# Mutating a minibinder against the general stress protein CsbD

The target is the general stress protein CsbD from Pseudomonadota.

Target sequence: MDWQQIESNWAQFKSIIKHDWDKLTDTHLDEIAGRRNYLVRKIQSIYGLSQAEVDTQLTEWQENQINIDGHFYQSKPFLLNAYIR

Starting binder: SELFKIMLETARVLFKLAKEVAEHVSEEMYEKVKEQNVILGKIFQDYINKQDTAPPEELKKIFEEFLKEAEKLEEVIIEAMEEILERAAQ

Modelled complex:
């Protein structure tokens, strides 16, 4: 799933992101408004991670997203779940 | 909410498995798995869209329907696994 689809469906993905990065608040996510660079900076700040670490996590998260509408678009799970949990 | 957490983790497990088995089955079984996967996904979307506005009783009903359809998806996944095993034994 590309980031443009995530941004277009931000209301739905906010709930999933809040679950996966549980230090993020609704206020944080509303300010981000689906913009990937803003999300990266917020995760860096709150979690104390480098940009490269966050880019890696977010890329793997993005590639591993379930399509919440249940359609098959992507092939394989990745290490993202090990990072987040 | 705990209902959201349960639904998300359930969907992650089942959608991952459904996609994996669907890649290895007949076209007929693929459509059966896909159909049930889409049904469950639509219920999860319905919960997400209503979680901030709907009364608790409505959210509970959506969650109960989610669990019912998740059980059906699990059954179809098992059926697909049985087809894969039968093909591997040949």
């Amino acid at each position: 799933m590309d980031w443009q689809q995530i941004e277009s469906n931000w209301a739905q993905f906010k709930s999933i992101i809040k679950h996966d990065w549980d230090k993020l608040t609704d206020t944080h996510l509303d300010e981000i408004a689906g913009r990937r660079n803003y999300l990266v900076r917020k995760i860096q700040s709150i979690y104390g991670l480098s940009q490269a670490e966050v880019d890696t996590q977010l890329t793997e998260w993005q590639e591993n997203q379930i399509n919440i509408d249940g359609h098959f678009y992507q092939s394989k799970p990745f290490l993202l779940n090990a990072y987040i949990r | 909410s705990e209902l959201f957490k349960i639904m998300l983790e359930t969907a992650r497990v089942l959608f991952k498995l459904a996609k994996e088995v669907a890649e290895h089955v007949s076209e007929e079984m693929y459509e059966k798995v896909k159909e049930q996967n889409v049904i469950l996904g639509k219920i999860f979307q319905d919960y997400i869209n209503k979680q901030d506005t709907a009364p608790p009783e409505e959210l509970k009903k959506i969650f109960e329907e989610f669990l019912k359809e998740a059980e059906k998806l699990e059954e179809v996944i098992i059926e697909a696994m049985e087809e894969i095993l039968e093909r591997a034994a040949q």

All structures and binding effects here are model predictions and should not be taken as experimental findings.

## The interface rim and the binder's first helix

Is the starting binder improved by Glu23Gln, Gln45Thr and Arg87Leu? It appears not; predicted binding is about the same. Positions 23 (helix 1) and 87 (helix 3) have little or no contact with the target. In helix 2, Gln45 rests against the target's Ile68 and Asp69, which the shorter threonine only grazes, apparently at little net cost. The starting binder remains the working design.

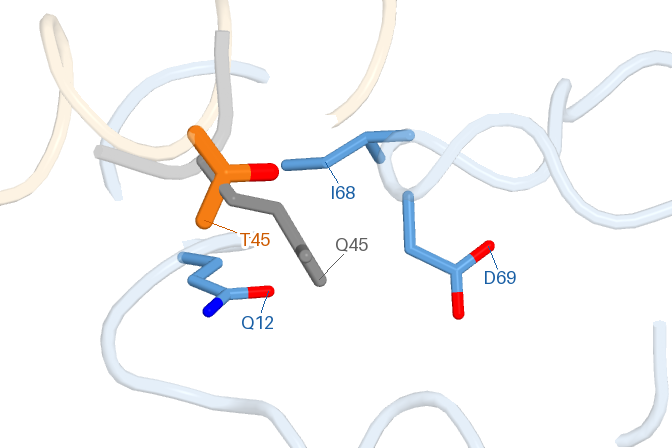
Gln45Thr beside the target's Gln12, Ile68 and Asp69, with old side chains gray, new ones orange and target residues blue. Each close-up shows one of several predicted models, with close polar atoms joined by dashes; the text goes by what most predictions agree on, which may be fewer bonds.

Do Phe4Val, Leu8Asp, Lys16Leu and Gln51Asn damage the interface? Yes, binding likely suffers badly, and the mutant has no reliable modelled placement. In helix 1, Phe4 and Leu8 cover the target's Ile16, while Lys16 is marginal. Shrinking one hydrophobic residue and charging the other plausibly spoils that cover. Shortening Gln51 in helix 2 may also cost its hydrogen bond to target Ser15.

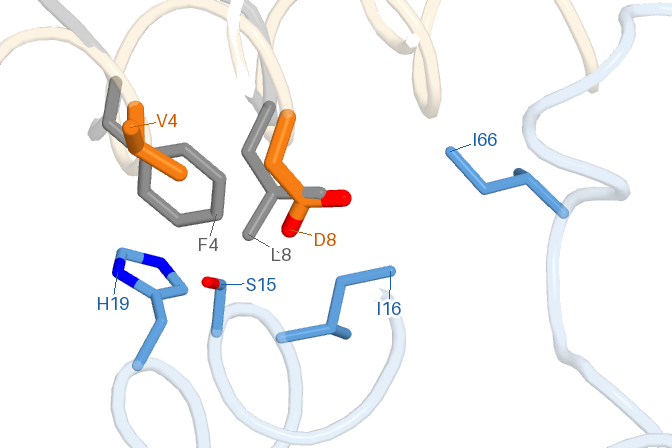
Phe4Val and Leu8Asp overlaid on the earlier pose, near target Ser15, Ile16, His19 and Ile66.

Do Phe4Lys, Arg12Gln, Ala22Lys and Gln51Val do anything to binding at all? Yes, they are predicted to weaken it greatly, leaving no dependable complex. Glutamine lacks the charge for Arg12's salt bridge to target Asp20, and valine cannot hydrogen-bond to target Ser15. The lysines bring charge to helix 1 positions touching target Ile16 and Phe72. Any of these could be responsible.

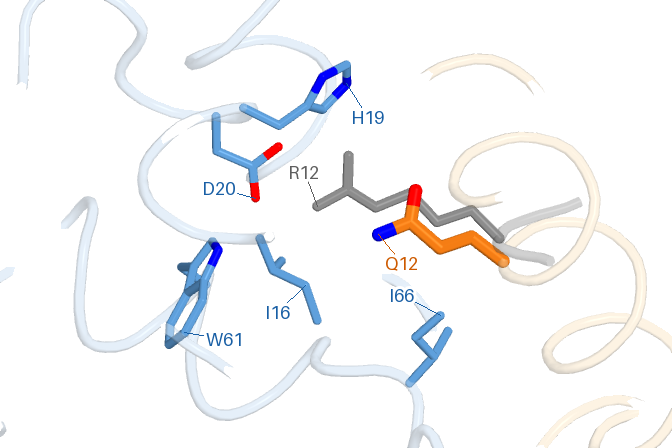
Arg12Gln overlaid on the earlier pose, near target Ile16, Asp20 and Ile66.

Is the working design improved by Arg12Trp and Val38Ser? It appears not; predicted binding worsens sharply, and the model cannot settle on a complex. Tryptophan is bulky and offers target Asp20 no positive charge. In helix 2, serine gives up the nonpolar surface that Val38 presents to target His71. The two effects cannot be separated.

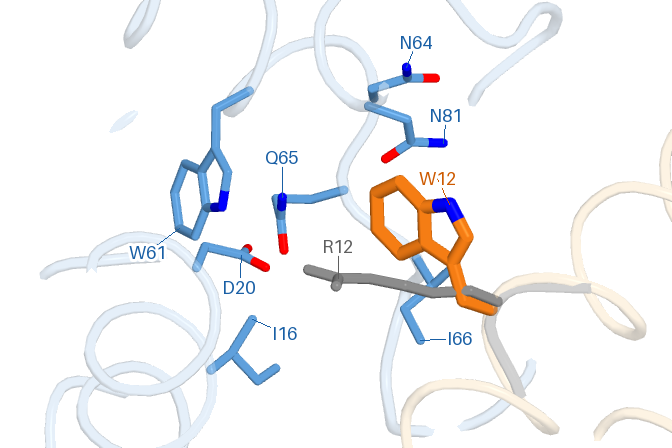
Arg12Trp overlaid on the earlier pose, near target Asp20, Trp61 and Ile66.

Can you tell whether Arg12Lys and Ala18Asp harm the interface? Yes, binding likely suffers severely, with no trustworthy bound arrangement. Lysine keeps the charge facing target Asp20 but lacks arginine's reach and broad hydrogen-bonding tip. Ala18, in helix 1, touches the ring of target Phe72, a poor neighbour for a carboxylate. Since the aspartate could explain the loss, this mutant does not establish that position 12 requires arginine.

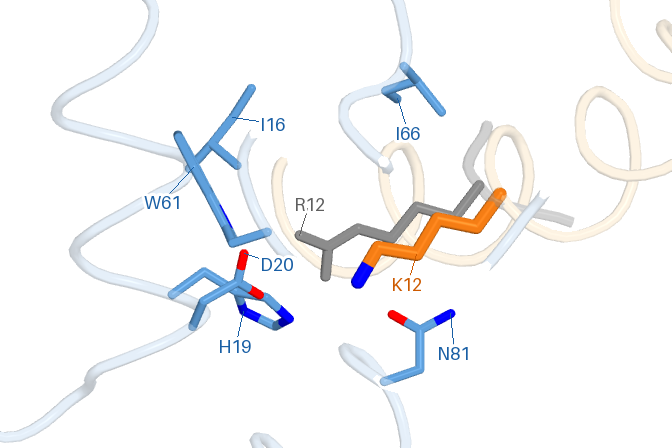
Arg12Lys overlaid on the earlier pose, near target His19, Asp20 and Ile66.

## The binder's second helix and the target's loop

Do Val33Leu, Lys34Arg, Gly41Thr and Gln45Leu affect binding at all? Yes, they are predicted to strengthen it. All lie in helix 2. Leu33 meets target Phe72, which valine only brushed, and Arg34 touches target His71 as well as Phe72. Thr41 supplies a side chain against target Ile68, and Leu45 lies between that residue and target Gln12. Fuller coverage of the loop's hydrophobic side chains probably outweighs a few contacts lost elsewhere. This mutant becomes the working design.

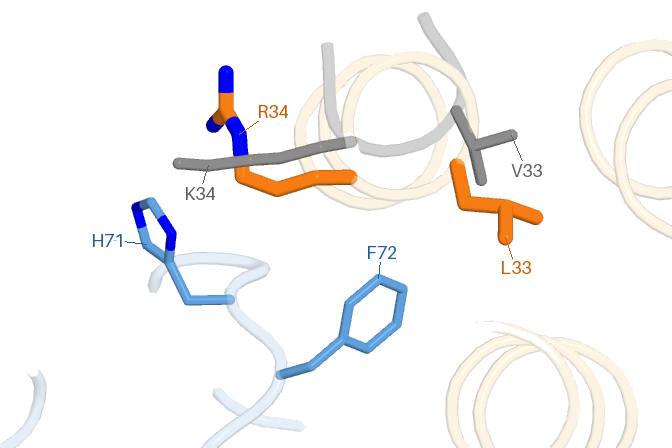
Lys34Arg and Val33Leu beside the target's His71 and Phe72.

Is this binder improved by Glu9Lys, Lys16Arg, Arg34Ile and Leu45Asp? It appears not; predicted binding is far worse, and no convincing complex forms. Positions 9 and 16 in helix 1 now have little or no target contact, so suspicion falls on helix 2. Isoleucine lacks the reach of Arg34 toward target His71 and Phe72, and aspartate puts a charge against hydrophobic target Ile68.

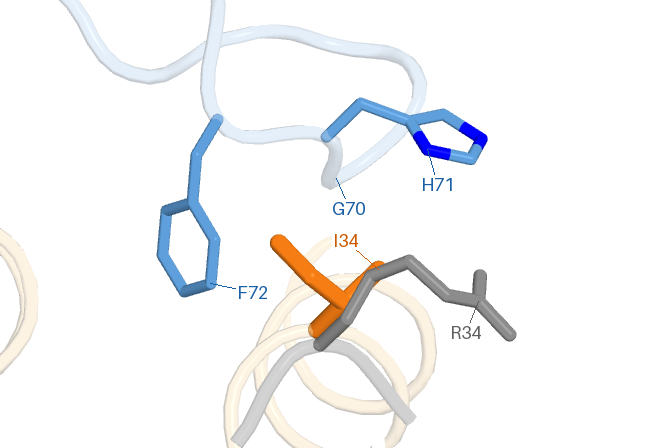
Arg34Ile overlaid on the earlier pose, near target Gly70, His71 and Phe72.

Do Glu23Gln and Leu73Phe damage the interface? No, they likely benefit binding. Neither original residue has a lasting target contact. Gln23 now meets target Gln74, and Phe73 in helix 3 just reaches target Phe72. The binder's Phe15 moves from target Ile66 to Phe72, and its Tyr30 gains a hydrogen bond to target His71. A better-seated loop may explain the gain, though neither mutation is tested alone. Both enter the working design.

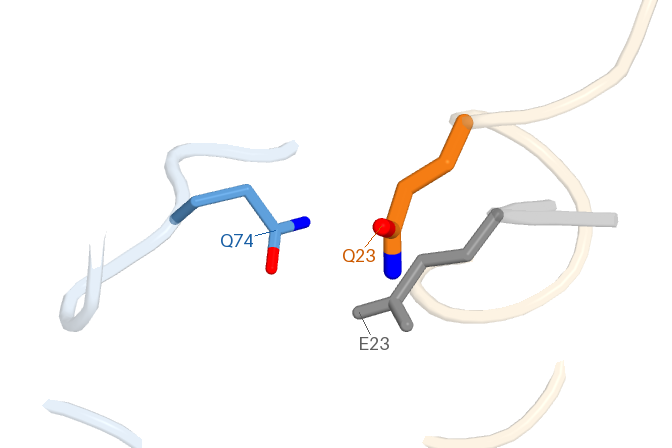
Glu23Gln beside the target's Gln74.

Do Ala22Phe and Leu33Lys do anything to binding? Yes, they weaken it drastically in the prediction, which finds no reliable way to dock the mutant. Ala22 and Leu33 flank target Phe72 from helices 1 and 2. Phenylalanine probably crowds the space the target's ring needs, while lysine brings charge into a hydrophobic wall.

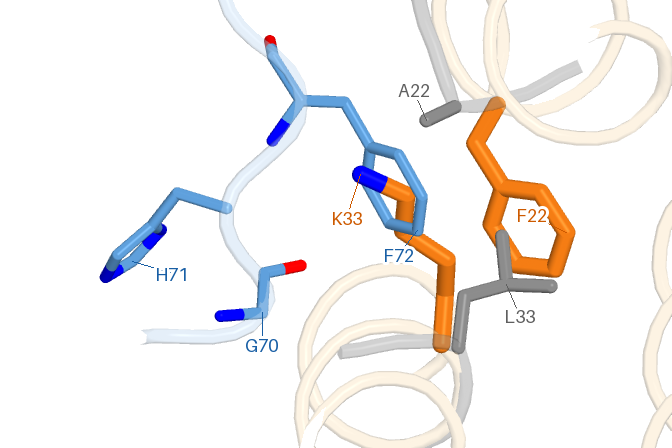
Ala22Phe and Leu33Lys overlaid on the earlier pose, near target Gly70, His71 and Phe72.

## Around the target's Ile16 and His19

Is the working design improved by Phe4Lys alone? It appears not; predicted binding falls steeply, with no credible placement on the target. Near the start of helix 1, Phe4 lies across Ser15, Ile16 and His19 of the target's helix. A flexible, charged lysine presumably cannot replace that flat hydrophobic surface. This mutation may also have been enough to undo the earlier mutant that contained it.

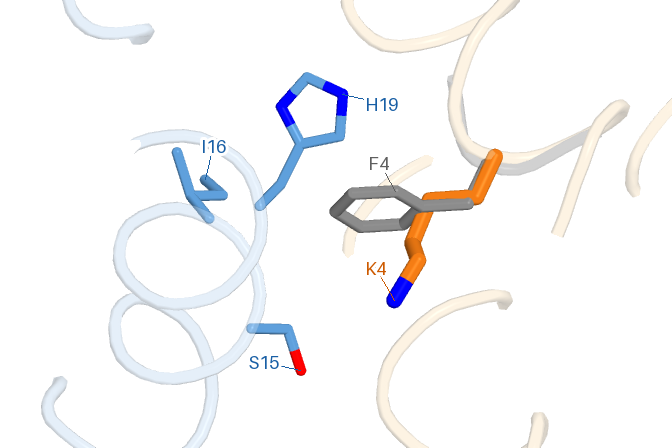
Phe4Lys overlaid on the earlier pose, near target Ser15, Ile16 and His19.

Can you tell whether Leu8Val, Phe15Met and Val38Lys harm the interface? No, binding likely benefits. Val8 keeps target His19 but loses Ile16. Flexible Met15 retains target Phe72 and adds Asn64 and Gln65. Lys38 reaches target Asp69 and Gly70, which valine only skimmed, bringing positive charge near an acid. The binder's Lys19 also gains a salt bridge to target Glu63, and its Thr41 a hydrogen bond to the backbone of target Asn67. This broader hold on the loop may account for the gain, and all three mutations are carried forward.

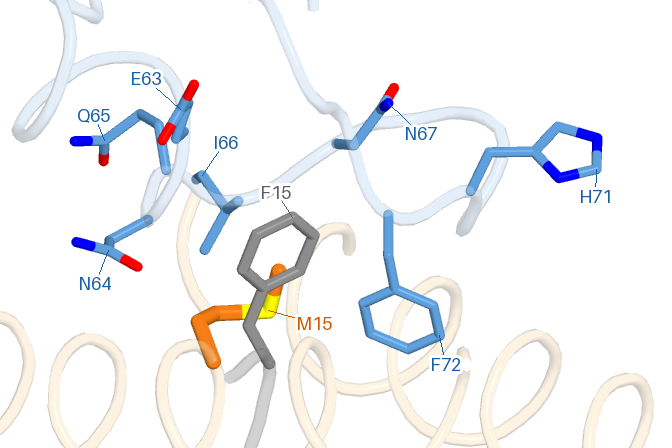
Phe15Met among target residues including Asn64, Gln65, Ile66 and Phe72.

Do Val8Tyr and Thr41Ser affect binding at all? Yes, they are predicted to weaken it. Tyr8 touches much more of the target and hydrogen-bonds to its Asp20 and Gln65. However, the binder's Arg12 loses its salt bridge to Asp20, and Met15 leaves target Asn64 and Gln65. Ser41 keeps target Ile68 but loses Ile66 and the backbone bond to Asn67. The new contacts seem to be worth less than those that disappear.

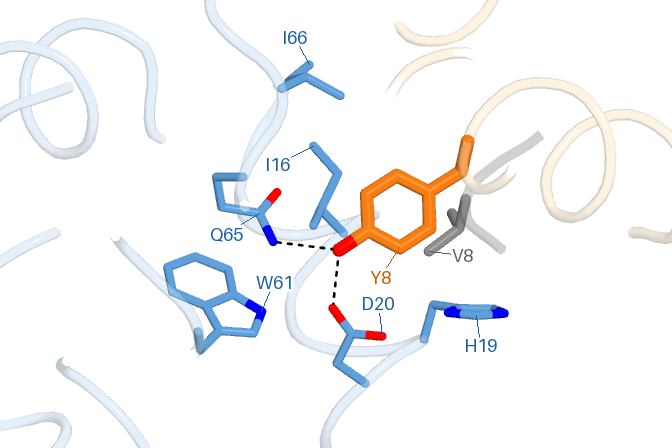
Val8Tyr among target residues including His19, Asp20 and Gln65.

Is this binder improved by Val8Leu, Arg34Glu, Asn37Ala and Ala89Ser? It appears not; predicted binding worsens. Leu8 regains target Ile16, and position 89 in helix 3 stays clear of the target. The cost probably lies in helix 2. Glu34 trades arginine's hydrogen bond to the backbone of target Asp69 for one to that of Phe72, and Ala37 cannot keep asparagine's bond to the backbone of target Gly70. The binder's Met15 also loses target Asn64, Gln65 and Phe72.

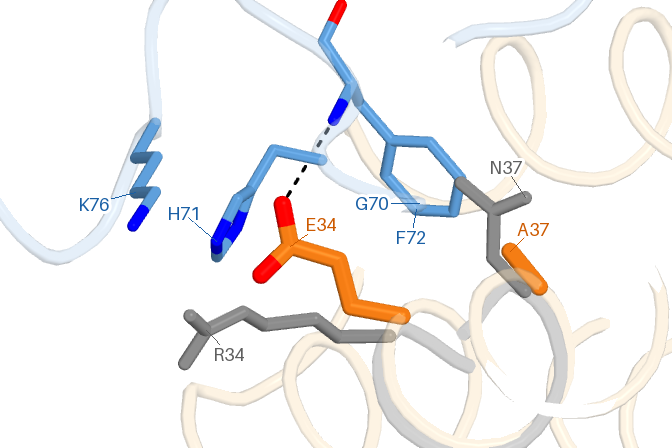
Arg34Glu and Asn37Ala near target Gly70, His71 and Phe72, with the old binder overlaid on the new pose.

Do Val8Thr, Lys38Gln and Ile48Phe damage the interface? Yes, binding likely suffers heavily, and the mutant's position becomes uncertain. Ile48 in helix 2 sits against target Gln12 and Ile16, where a phenyl ring may be too large. Threonine makes the contact with target His19 more polar, and glutamine removes the charge beside target Asp69. No single cause is isolated.

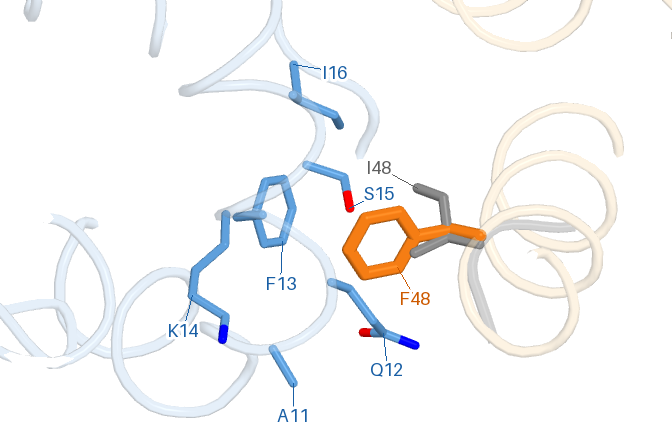
Ile48Phe overlaid on the earlier pose, near target Gln12, Ser15 and Ile16.

## The binder's third helix and the target's Gln12 and Phe72

Does Ile78Leu do anything to binding at all? Not really; it is predicted to be about neutral. Neither side chain engages the target from this helix 3 position, and the two are alike in size and hydrophobicity. The working design keeps Ile78.

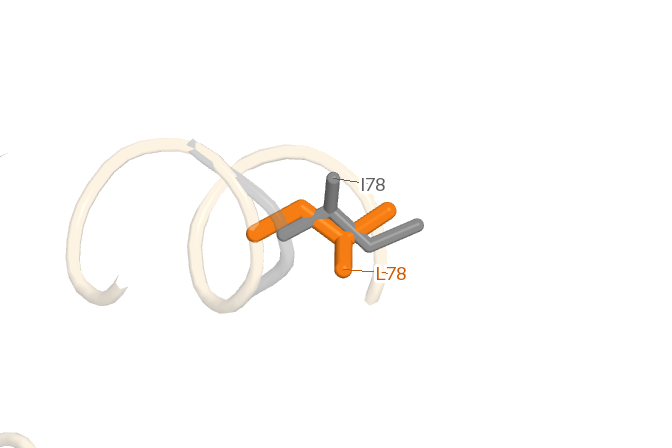
Ile78Leu, with no target residue close enough to be drawn.

Is the working design improved by Asn49Asp? It appears so; predicted binding strengthens. Both residues touch and hydrogen-bond to target Gln12 from helix 2, and the binder's Met15 gains a contact with target Ile66. The contacts alone say little about why this helps. One possibility is that a carboxylate accepts the glutamine's hydrogen bond more strongly while keeping the same reach. Asp49 is carried forward.

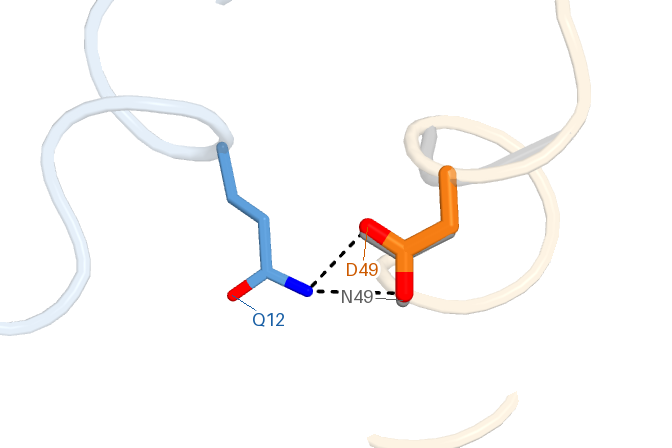
Asn49Asp beside the target's Gln12.

Can you tell whether Arg34Glu, Lys38Arg and Asp49Asn harm the interface? Yes, binding likely suffers greatly, and the binder shifts on the target. Glu34 hydrogen-bonds to target His71 and the Phe72 backbone but again loses the Asp69 backbone. Arg38 only grazes the loop that lysine lay against. Asn49 keeps its bond to target Gln12 but reverses the preceding gain. Both mutants with Glu34 fare worse, hinting that an acid is unwelcome near target Asp69.

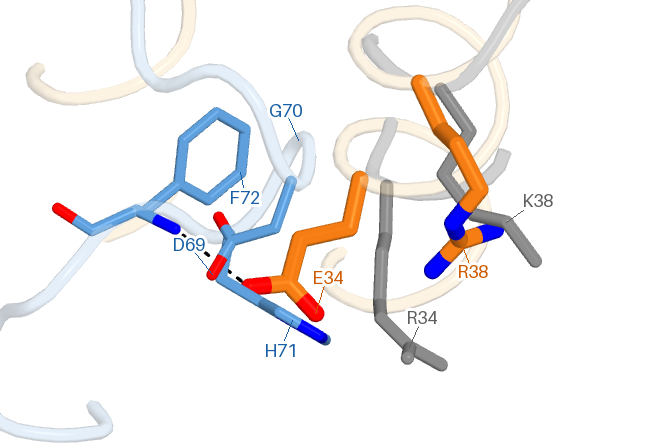
Arg34Glu and Lys38Arg near target Asp69, Gly70, His71 and Phe72, with the old binder overlaid on the new pose.

Do Met15Tyr, Ala18Tyr, Tyr30Thr and Lys38Asn affect binding at all? Yes, they are predicted to weaken it severely, leaving no well-defined complex. Two tyrosines in helix 1 probably crowd target Phe72. In helix 2, threonine is likely too short to keep Tyr30's hydrogen bonds to target His71 and the Phe72 backbone, and asparagine loses lysine's reach and charge beside target Asp69.

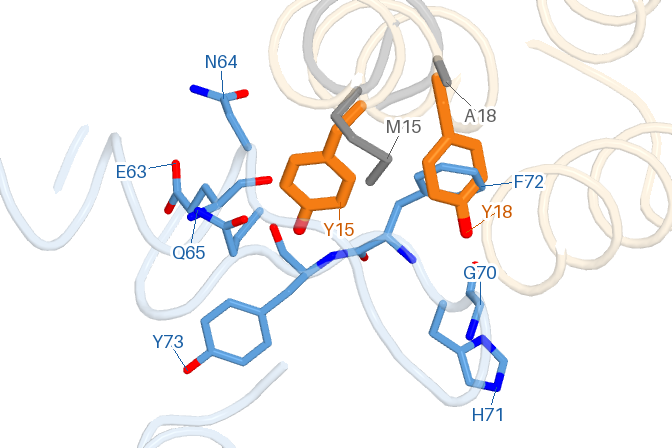
Met15Tyr and Ala18Tyr overlaid on the earlier pose, near target Asn64, Gln65 and Phe72.

Is this binder improved by Ala11Leu, Leu33Ile and Asp49Glu? It appears not; predicted binding is far worse. Leu11 in helix 1 makes fuller contact with target Ile66, and Ile33 still touches target Phe72. However, the longer Glu49 loses target Gln12 altogether, Val8 leaves target His19, and Met15 leaves target Asn64 and Gln65. The lost hydrogen bond may matter, or the added bulk at position 11 may unsettle helix 1.

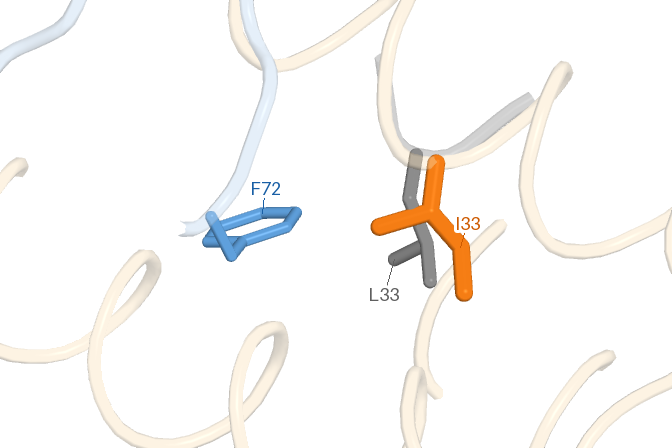
Leu33Ile beside the target's Phe72.

## The interface as a whole

The best design is the working design reached with Asn49Asp. It also carries Leu8Val, Phe15Met, Glu23Gln, Val33Leu, Lys34Arg, Val38Lys, Gly41Thr, Gln45Leu and Leu73Phe. It is predicted to bind far better than the starting binder, with a confidently modelled interface.

Final binder: SELFKIMVETARVLMKLAKEVAQHVSEEMYEKLREQNKILTKIFLDYIDKQDTAPPEELKKIFEEFLKEAEKFEEVIIEAMEEILERAAQ

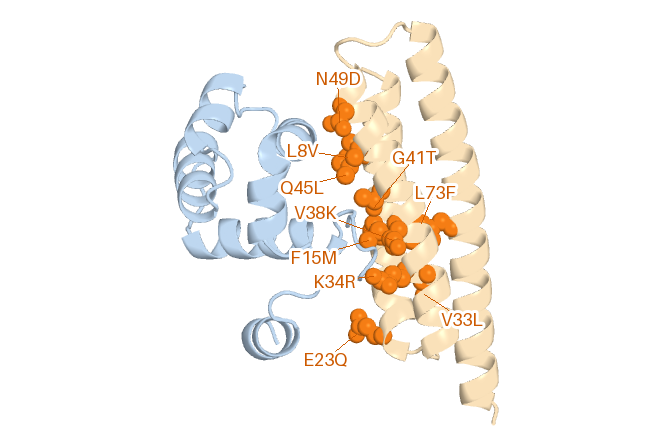
The final complex, with the target pale blue, the binder pale orange and side chains that differ from the start as orange spheres.

On the target's helix, the predictions favor hydrophobic cover for Ile16 and His19, supplied by the binder's Phe4, a modest aliphatic residue at 8, Phe44 and Ile48. Polar partners complete this patch: Arg12 for target Asp20, Gln51 for target Ser15 and a short acid, Asp49, for target Gln12.

On the target's loop, they favor a close enclosure for Phe72, with small Ala18 and Ala22 and larger Met15, Tyr30, Leu33 and Phe73. Thr41 and Leu45 cover target Ile66 and Ile68, while Tyr30, Arg34, Asn37 and Thr41 hydrogen-bond to the loop's backbone. Lys19 and Lys38 bring positive charge to target Glu63 and Asp69.

The predictions argue against charge at hydrophobic binder positions 4, 8, 18, 33 and 45, large rings at 8, 18, 22 and 48, an acid at 34, and the loss of Arg12's salt bridge. Only Phe4Lys and Asn49Asp show their effects alone, so the other preferences are inferred from combined mutations.